# Reading an antibody interface with a bacterial translation initiation inhibitor

The target is a bacterial translation initiation inhibitor: MKRINSAPGTIGPVGPYSQAVISGNLVFTAGQIPAFDGLDSQPETFEEQVRQTLRNLEAILIEAGSDFDHVIKVNSYLTDPAQLEPFNRVYSEVLGHAPPARTTVCVSLWGVSLEIDCIAQLKEA

The starting antibody Fv, with VH and VL each numbered sequentially, is: VH: EVQLQQSGVELVRAGSSVKMSCKASGYTFTKGYMNWVKQRPGQGLEWIGYNSFHDGTAAYNEKFKGKTTLTVDKSSSTAYMQLRSLTSEDSAVYFCARRGLDLFILGWVYWGQGTTLTVSS VL: DIQMTQIPSSLSASLGDRVSISCRASQDIYKDLNWYQQKPDGTIKLLIYFASKLASGVPSRFSGSGSGTDYSLTISNLEQEDIATYFCQQKYTPTTTFGGGTKLEIK

The predicted pose of the binder on its target:
């Protein structure tokens, strides 16, 4: 079992957790948020916040030896149902060509508009 | 108490430039964005652009790109707006504004008092 | 750019009244809409964010609602201090835009 604490260009963990854990051929990521250098570094618009969150997720996957082509499950956490359509618009651009299984719910979050985690497989050597 | 203190009233000649400031007091902002807004007499509000305190980059409303230059001094928590080639249409009150420290609140909580610019011929 | 149409441009009402101000966006803004109050001395204060959420310290007689393109600010039980101009703002697109404002007077 291998633990990933950070990846280039991402905020490190903001609590007592690893950014990713690798077990067997599977990568389990922590939830990624739109910030890249502290919570007040978030982009101004929601769609750019989605893009930043996906960039952070991709960086963690790459550091773990995976990528977006190997994602099998995504969990998405929004704060209001009105966000779903703009979320899907950006999400489809990044993950829509071979979409993984996905769950999306609306919940309260800590000073962010969304959070995304995923489960991926390691790349083939 | 956190306040945005803007520079004082400006009376300037047409064709010249002016630089106004917006300084935070009661807190040191090292990250986030400072927005600038124009209000002509008896009219609504118009967004000019913002600076990022994180990296100093600016974004502009296309209407203002040739008119304005936005900068920040991170060490003094001060944002600056320069207006060039002034005309009577630039006579307005200019506000700085940003999000507050409670990151659950998504609107602009902090507003400066406004700087009144009068451009004379 | 998203055009924000705010109605009415001015409003006269009595103390204790309930009034509503309308704000319409030229396209869906996914509830990313704020309301601001500008007092006669020019000072500006956030009232409502994300269409319906009350900013800290704002009296509960202010409320916001709406989705899609149509939004409203409601002020119940008007007080003298509510004399102001009210603006909506969409923050969905990179170029944020404001409504034309509603000047509220107490008769």
């Amino acid at each position: 079992m291998k633990r990933i604490n950070s990846a280039p260009g991402t905020i490190g963990p903001v609590g007592p957790y690893s950014q990713a854990v690798i077990s067997g051929n599977l990568v389990f990521t922590a939830g990624q948020i739109p910030a890249f250098d502290g919570l007040d570094s978030q982009p101004e618009t929601f769609e750019e916040q989605v893009r930043q969150t996906l960039r952070n997720l991709e960086a963690i996957l790459i550091e773990a030896g995976s990528d977006f082509d190997h994602v099998i499950k995504v969990n998405s956490y929004l704060t209001d149902p009105a966000q779903l359509e703009p979320f899907n618009r950006v999400y489809s651009e990044v993950l829509g060509h071979a979409p993984p299984a996905r769950t999306t719910v609306c919940v309260s979050l800590w000073g962010v508009s969304l959070e995304i985690d995923c489960i991926a497989q390691l790349k083939e050597a | 108490e956190v306040q945005l203190q803007q520079s004082g009233v400006e009376l300037v000649r047409a064709g010249s430039s002016v630089k106004m400031s917006c300084k935070a007091s009661g807190y040191t902002f090292t990250k986030g964005y400072m927005n600038w807004v124009k209000q002509r007499p008896g009219q609504g509000l118009e967004w000019i652009g913002y600076n990022s305190f994180h990296d100093g980059t600016a974004a502009y409303n296309e209407k203002f790109k040739g008119k304005t230059t936005l900068t920040v001094d991170k060490s003094s928590s001060t944002a600056y707006m320069q207006l060039r080639s002034l005309t009577s249409e630039d006579s307005a009150v200019y506000f700085c504004a940003r999000r507050g420290l409670d990151l659950f609140i998504l609107g602009w909580v902090y507003w400066g008092q406004g700087t009144t610019l009068t451009v004379s011929s | 750019d998203i055009q924000m149409t705010q109605i009415p441009s001015s409003l006269s009402a009595s103390l204790g009244d309930r009034v509503s101000i309308s704000c319409r966006a030229s396209q869906d803004i996914y509830k990313d809409l704020n309301w601001y109050q500008q007092k006669p001395d020019g000072t500006i204060k956030l009232l409502i964010y994300f269409a319906s959420k009350l900013a800290s310290g704002v009296p509960s007689r202010f409320s916001g609602s709406g989705s899609g393109t149509d939004y409203s600010l409601t002020i119940s039980n008007l007080e003298q201090e509510d004399i102001a101009t009210y603006f909506c703002q969409q923050k969905y697109t990179p170029t944020t835009t404001f409504g034309g404002g509603t000047k509220l007077e107490i008769k």

Every structure and binding outcome here comes from a computed prediction, not a measurement.

## The VL aromatics and their VH companions

The first design combines VH Y50N with VL Y92W, and it likely loses heavily to the starting sequence on binding. Originally, VH Tyr50 rests against target Glu44, while VL Tyr92 hydrogen-bonds to target Glu47 and Arg89 and lies against Pro86. The variant cannot be placed on the target reliably, so its contacts are unknown and neither substitution can be singled out.

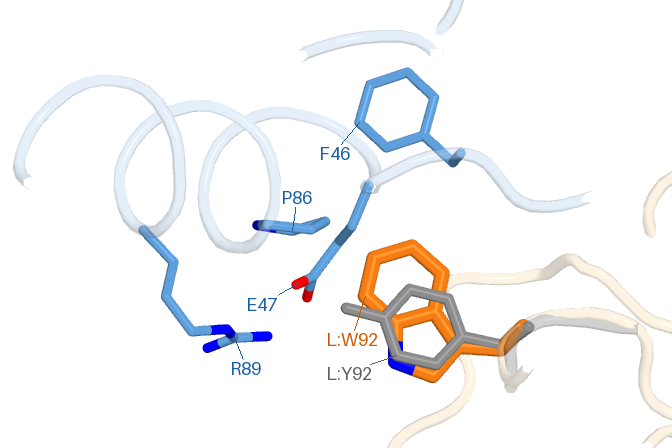
VL Y92W, overlaid on the earlier pose near target Glu47, Pro86 and Arg89, with the old side chain gray, the new one orange and the target blue. The close-ups each come from a single predicted structure, whose polar contacts are dashed; a bond that most other predictions lack is treated as absent in the text.

After VL Y30L/F50M, the binder is predicted to hold on far more loosely than the parent sequence, meaning the best design so far. VL Tyr30 normally hydrogen-bonds to target Glu85 and Arg89, and VL Phe50 leans on target Asp80. No dependable pose emerges, but losing both rings and the tyrosine hydroxyl is a plausible cause.

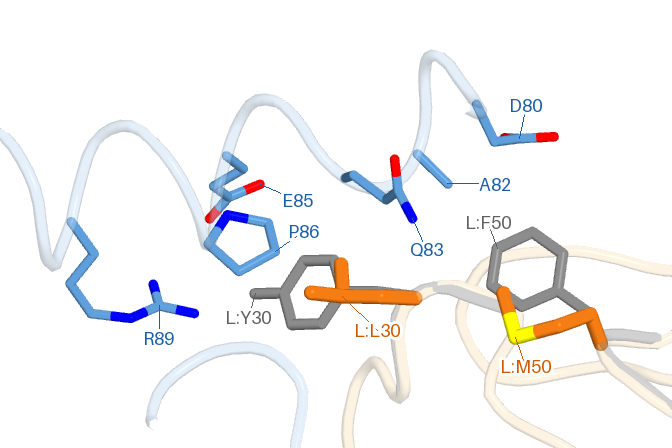
VL Y30L/F50M, overlaid on the earlier pose beside target Asp80, Glu85, Pro86 and Arg89.

Next to be modeled is VH Y33T with VL Y30V, which appears to impair binding severely. In the parent sequence, VH Tyr33 lies against target Gln42 and Glu44, and VL Tyr30 covers target Glu85 and Pro86. Short, branched side chains may not reach those surfaces, although the variant's placement is too uncertain to tell.

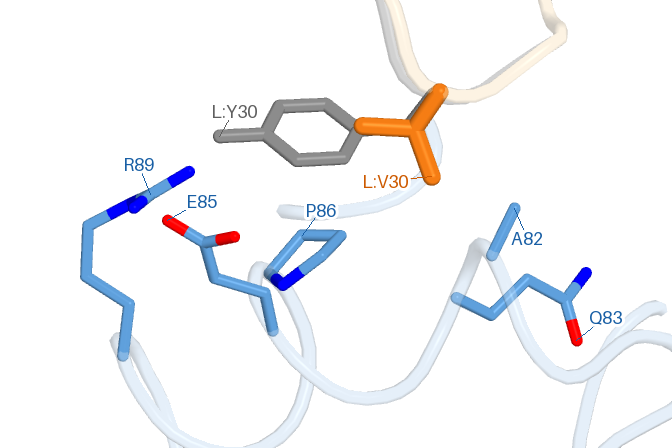
VL Y30V, overlaid on the earlier pose near target Glu85, Pro86 and Arg89.

The predicted affinity of VL F50D/Y92L is much lower than that of the parent sequence. VL Leu92 still meets target Pro86 but cannot hydrogen-bond to Glu47 or Arg89. VL Asp50 gives up the contact with target Asp80, and the salt bridge from VL Lys31 to that residue also disappears. Repulsion between the two aspartates may contribute.

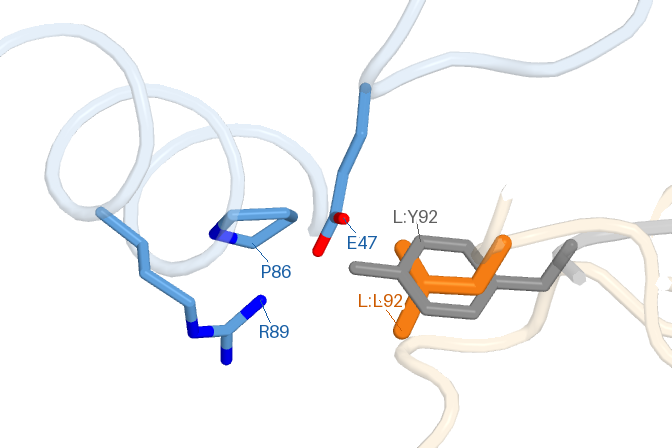
VL Y92L with target Glu47, Pro86 and Arg89.

## CDR-H3 and the edge of CDR-L3

For VH L103P/F104N, the computed call is that binding is up. VH Pro103 keeps the leucine's contacts with target Leu39 and Gly111, though not Asp40. VH Asn104 trades the phenylalanine's packing against target Leu109, Trp110 and Gly111 for a hydrogen bond to the Gly111 backbone. A stiffer loop and a polar partner for that backbone could each help. This design becomes the parent sequence.

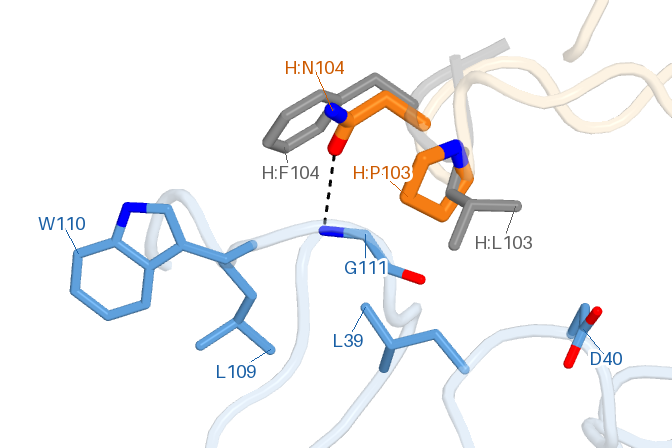
VH L103P/F104N with target Leu39, Asp40, Leu109, Trp110 and Gly111.

Between the parent sequence and a design carrying VH F29L with VL P94E, neither is predicted to be the better binder. VH position 29 makes no lasting contact with either side chain, and VL position 94 only grazes target Thr45 before and after. Both seem too peripheral to matter here, and neither substitution is kept.

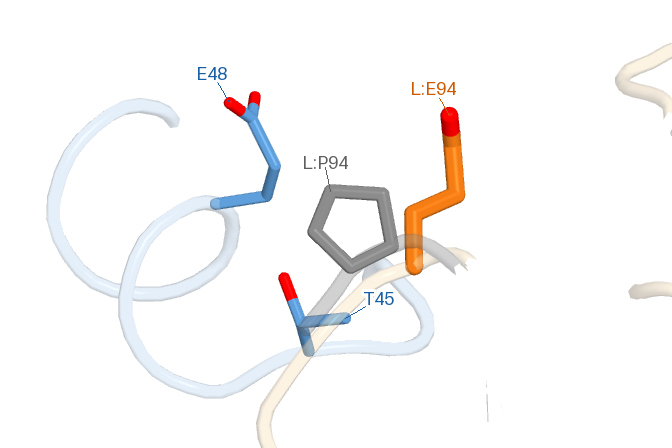
VL P94E near target Thr45 and Glu48.

Against the parent sequence, VH D102P/W108Y likely wins on binding by a wide margin. VH Asp102 has no stable partner, whereas the proline settles against target Gly111. VH position 108 only brushes target Glu44 with either ring.

The surroundings shift too. VH Pro103 leaves target Leu39 and Gly111 for Asp40 and Gln42, and the VH Gly32 backbone switches its hydrogen bond from target Asp40 to Ser41. VH Tyr33 reaches target Phe36, and VH Asn35 bonds to target Glu44. Removing a negative charge near an acidic surface while constraining the loop could explain the gain, though the two substitutions are not tested separately. Both are carried forward.

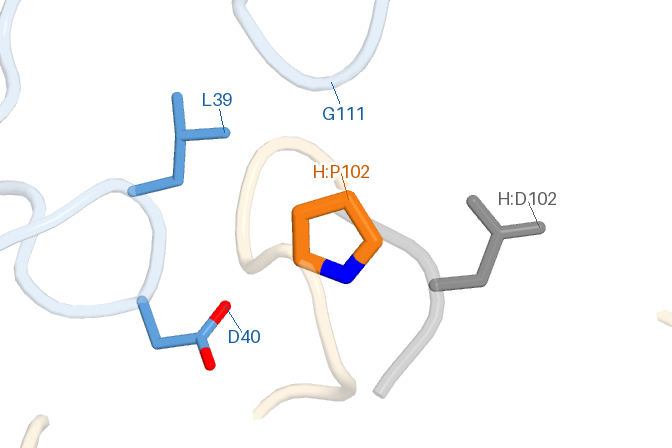
VH D102P near target Leu39, Asp40 and Gly111, with the old binder overlaid on the new pose.

With VL K53N/P94D, the binder is expected to hold on about as tightly as the new parent sequence. VL position 53 has no consistent contact either way. VL Asp94 brings a negative charge close to target Glu48, and VH Gly32 loses its bond to target Ser41, apparently at little net cost. The parent sequence stays.

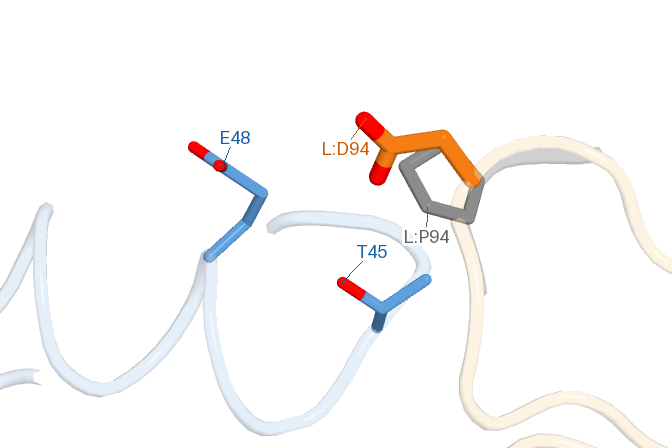
VL P94D near target Thr45 and Glu48.

Modeling VH P103L/Y108W, which restores two starting residues, suggests that it impairs binding. VH Leu103 adds target Leu39 to its contacts with Asp40 and Gln42, while VH Trp108 still only skims target Glu44. However, VH Pro102 comes off target Gly111, and VH Tyr33 comes off target Phe36. These positions may therefore matter partly through how they seat their neighbors.

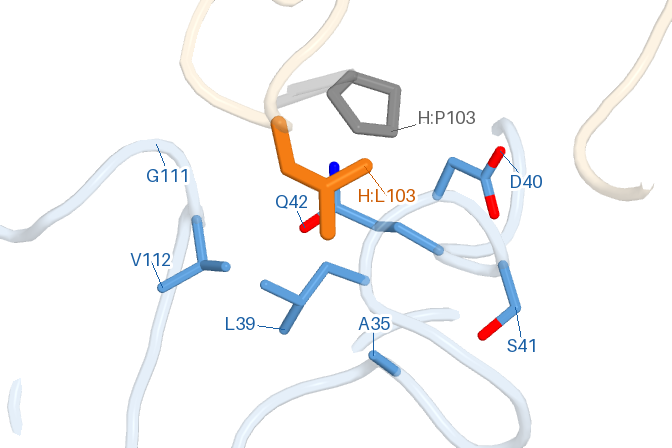
VH P103L with target Leu39, Asp40, Gln42 and Gly111.

The computed affinity of VH P103G with VL P94T seems about the same as that of the parent sequence. VH Gly103 makes only glancing contacts in place of the proline's packing on target Asp40 and Gln42, and VL Thr94 stays at the fringe near target Thr45. That packing thus looks dispensable. Perhaps glycine allows a loop shape that leucine disfavors, but the contacts do not settle this. Neither substitution is kept.

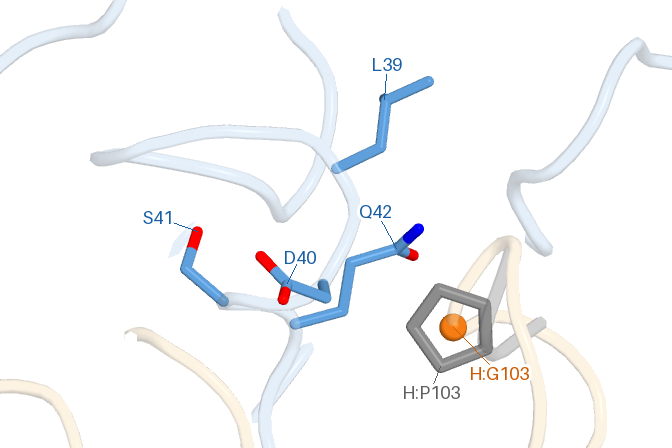
VH P103G with target Leu39, Asp40, Ser41 and Gln42.

The prediction for VH Y50T/L106F is that binding is flat. VH Thr50 still rests on target Glu44. VH Phe106 spreads across target Glu44, Thr45, Phe46, Gln49 and Ser113, where leucine meets only Thr45. Meanwhile, VH CDR-H1 loses hydrogen bonds to target Asp37 and Ser41 and its contact with Phe36, which may offset the broader footprint. The parent sequence is unchanged.

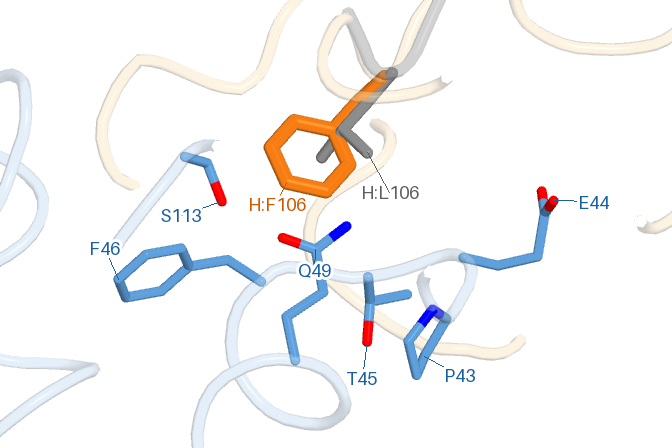
VH L106F with target Glu44, Thr45, Phe46, Gln49 and Ser113.

## Around target Glu85, Glu47 and Glu44

Of the parent sequence and a design pairing VH N104Y with VL Y30N, the better predicted binder is the parent sequence, by far. There, VH Asn104 nestles against target Gly111 and Val112 and makes a backbone hydrogen bond to Ser113, while the bulkier tyrosine finds no lasting contact. VL Asn30 retains target Pro86 but lets go of Glu85. Either loss could be responsible.

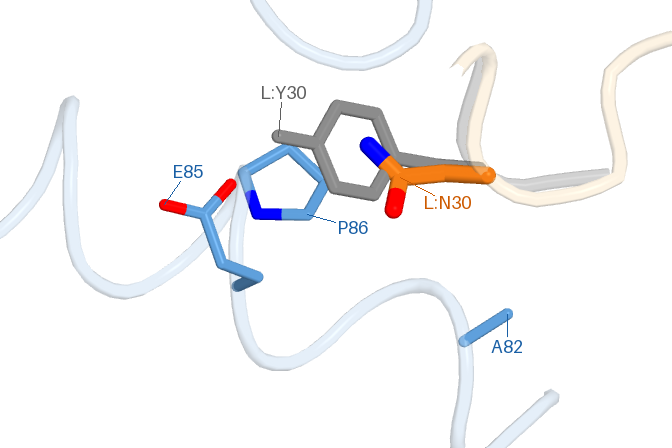
VL Y30N with target Ala82, Glu85 and Pro86.

VL Y30K/Y92W likely loses badly to the parent sequence on binding. VL Lys30 forms a salt bridge with target Glu85, and VL Trp92 lies against target Arg89 instead of bonding to Glu47. Neither now covers target Pro86, as both tyrosines do. The new charge pairing apparently cannot make up for what is lost.

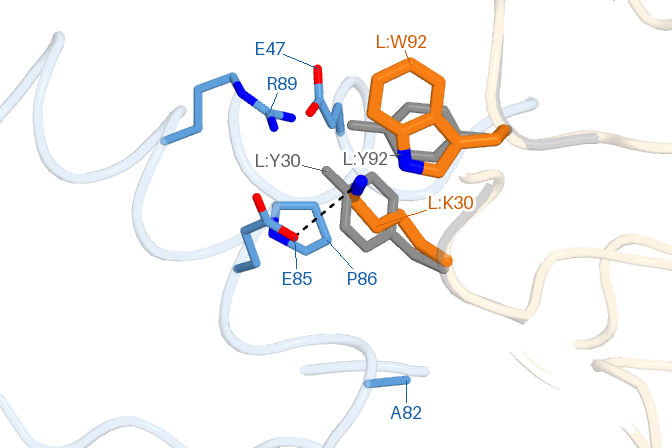
VL Y30K/Y92W with target Glu47, Glu85, Pro86 and Arg89.

After VL Y30H/Y92R, the modeled grip is about as tight as that of the parent sequence. VL His30 keeps a ring against target Glu85 and Pro86. VL Arg92 lies along target Glu47 and Pro86 and forms a salt bridge with Glu47, although it sits near the like-charged Arg89. Preserving this footprint may matter more than having tyrosine itself. The substitutions are not carried forward.

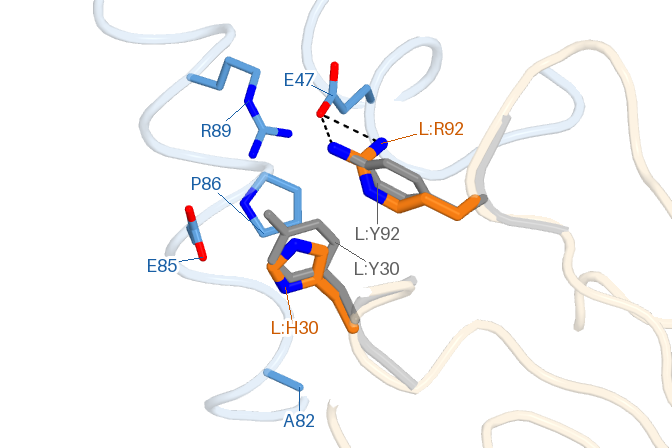
VL Y30H/Y92R with target Glu47, Glu85, Pro86 and Arg89.

In the model, VH N35R/R99I appears to weaken binding sharply. VH Arg99 forms a salt bridge with target Glu44 and hydrogen-bonds to the backbone of Gln42 and Pro43, none of which isoleucine can do. VH Arg35 supplies its own bridge to target Glu44, but VH Leu101 and Pro103 come away from target Asp40. Relocating the positive charge seems a poor substitute for an arginine that also holds the target's backbone.

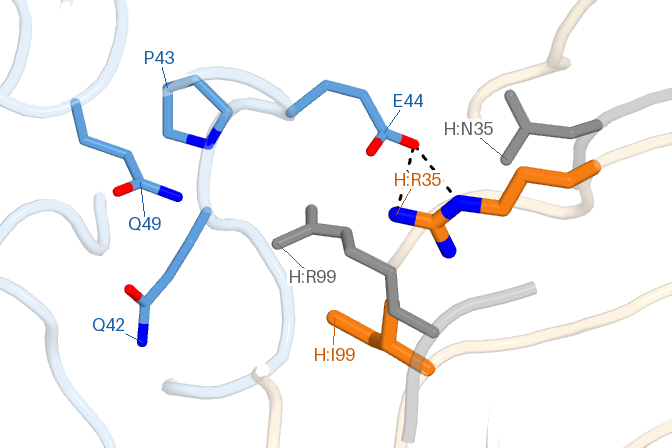
VH N35R/R99I with target Gln42, Pro43, Glu44 and Gln49.

The expected affinity of VL Y30S/K31E is far below that of the parent sequence. VL Ser30 still hydrogen-bonds to target Glu85 and touches Pro86, but lacks the ring's packing against Glu85. VL Glu31 replaces a salt bridge to target Asp80 with a pair of like charges. VL Lys53 picks up a bridge to that aspartate, apparently without compensating.

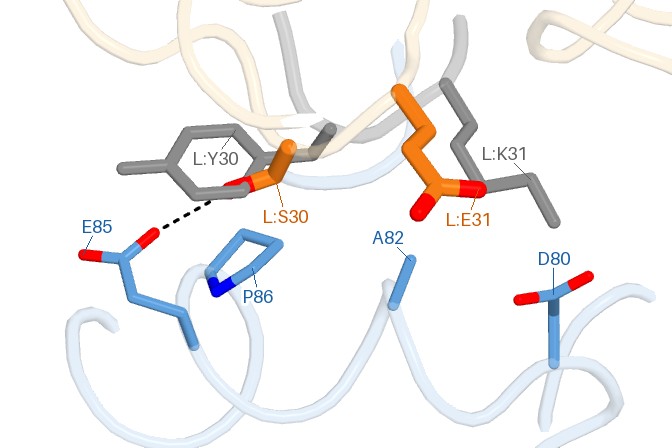
VL Y30S/K31E with target Asp80, Ala82, Glu85 and Pro86.

## The whole interface

The best design overall carries VH D102P/L103P/F104N/W108Y and an unchanged VL. Its interface is modeled with confidence, and it is predicted to bind far better than the start.

Its sequence is: VH: EVQLQQSGVELVRAGSSVKMSCKASGYTFTKGYMNWVKQRPGQGLEWIGYNSFHDGTAAYNEKFKGKTTLTVDKSSSTAYMQLRSLTSEDSAVYFCARRGLPPNILGYVYWGQGTTLTVSS VL: DIQMTQIPSSLSASLGDRVSISCRASQDIYKDLNWYQQKPDGTIKLLIYFASKLASGVPSRFSGSGSGTDYSLTISNLEQEDIATYFCQQKYTPTTTFGGGTKLEIK

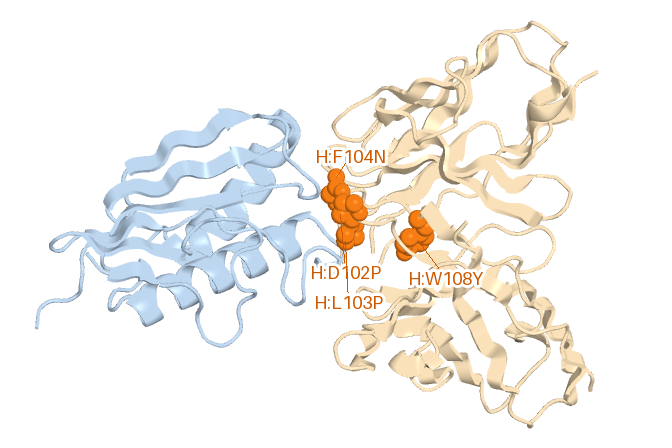
The final complex, with the target pale blue, the binder pale orange and the side chains that differ from the start as orange spheres.

The predictions favor a binder that meets this acidic surface with well-placed positive charges and hydrogen-bond donors. VH Arg99, VH Asn35 and VL Lys91 converge on target Glu44, VH Lys31 pairs with target Asp37, and VL Lys31 pairs with target Asp80.

Around target Pro86, they favor a ring at VL position 30, tyrosine or histidine, and a side chain at VL position 92 that also bonds to target Glu47, tyrosine or arginine. In CDR-H3, they favor VH Pro102 and Asn104 against the target's Gly111 loop, with proline or glycine between them and tyrosine at VH position 108. Because the substitutions come in pairs, these individual preferences remain inferences.

The predictions argue against acidic residues facing target Asp80, non-aromatic replacements for VL Tyr30, and moving the charge of VH Arg99 elsewhere. An added salt bridge or a larger contact patch brings no predicted gain in the designs where it comes at the expense of these anchors or their neighbors.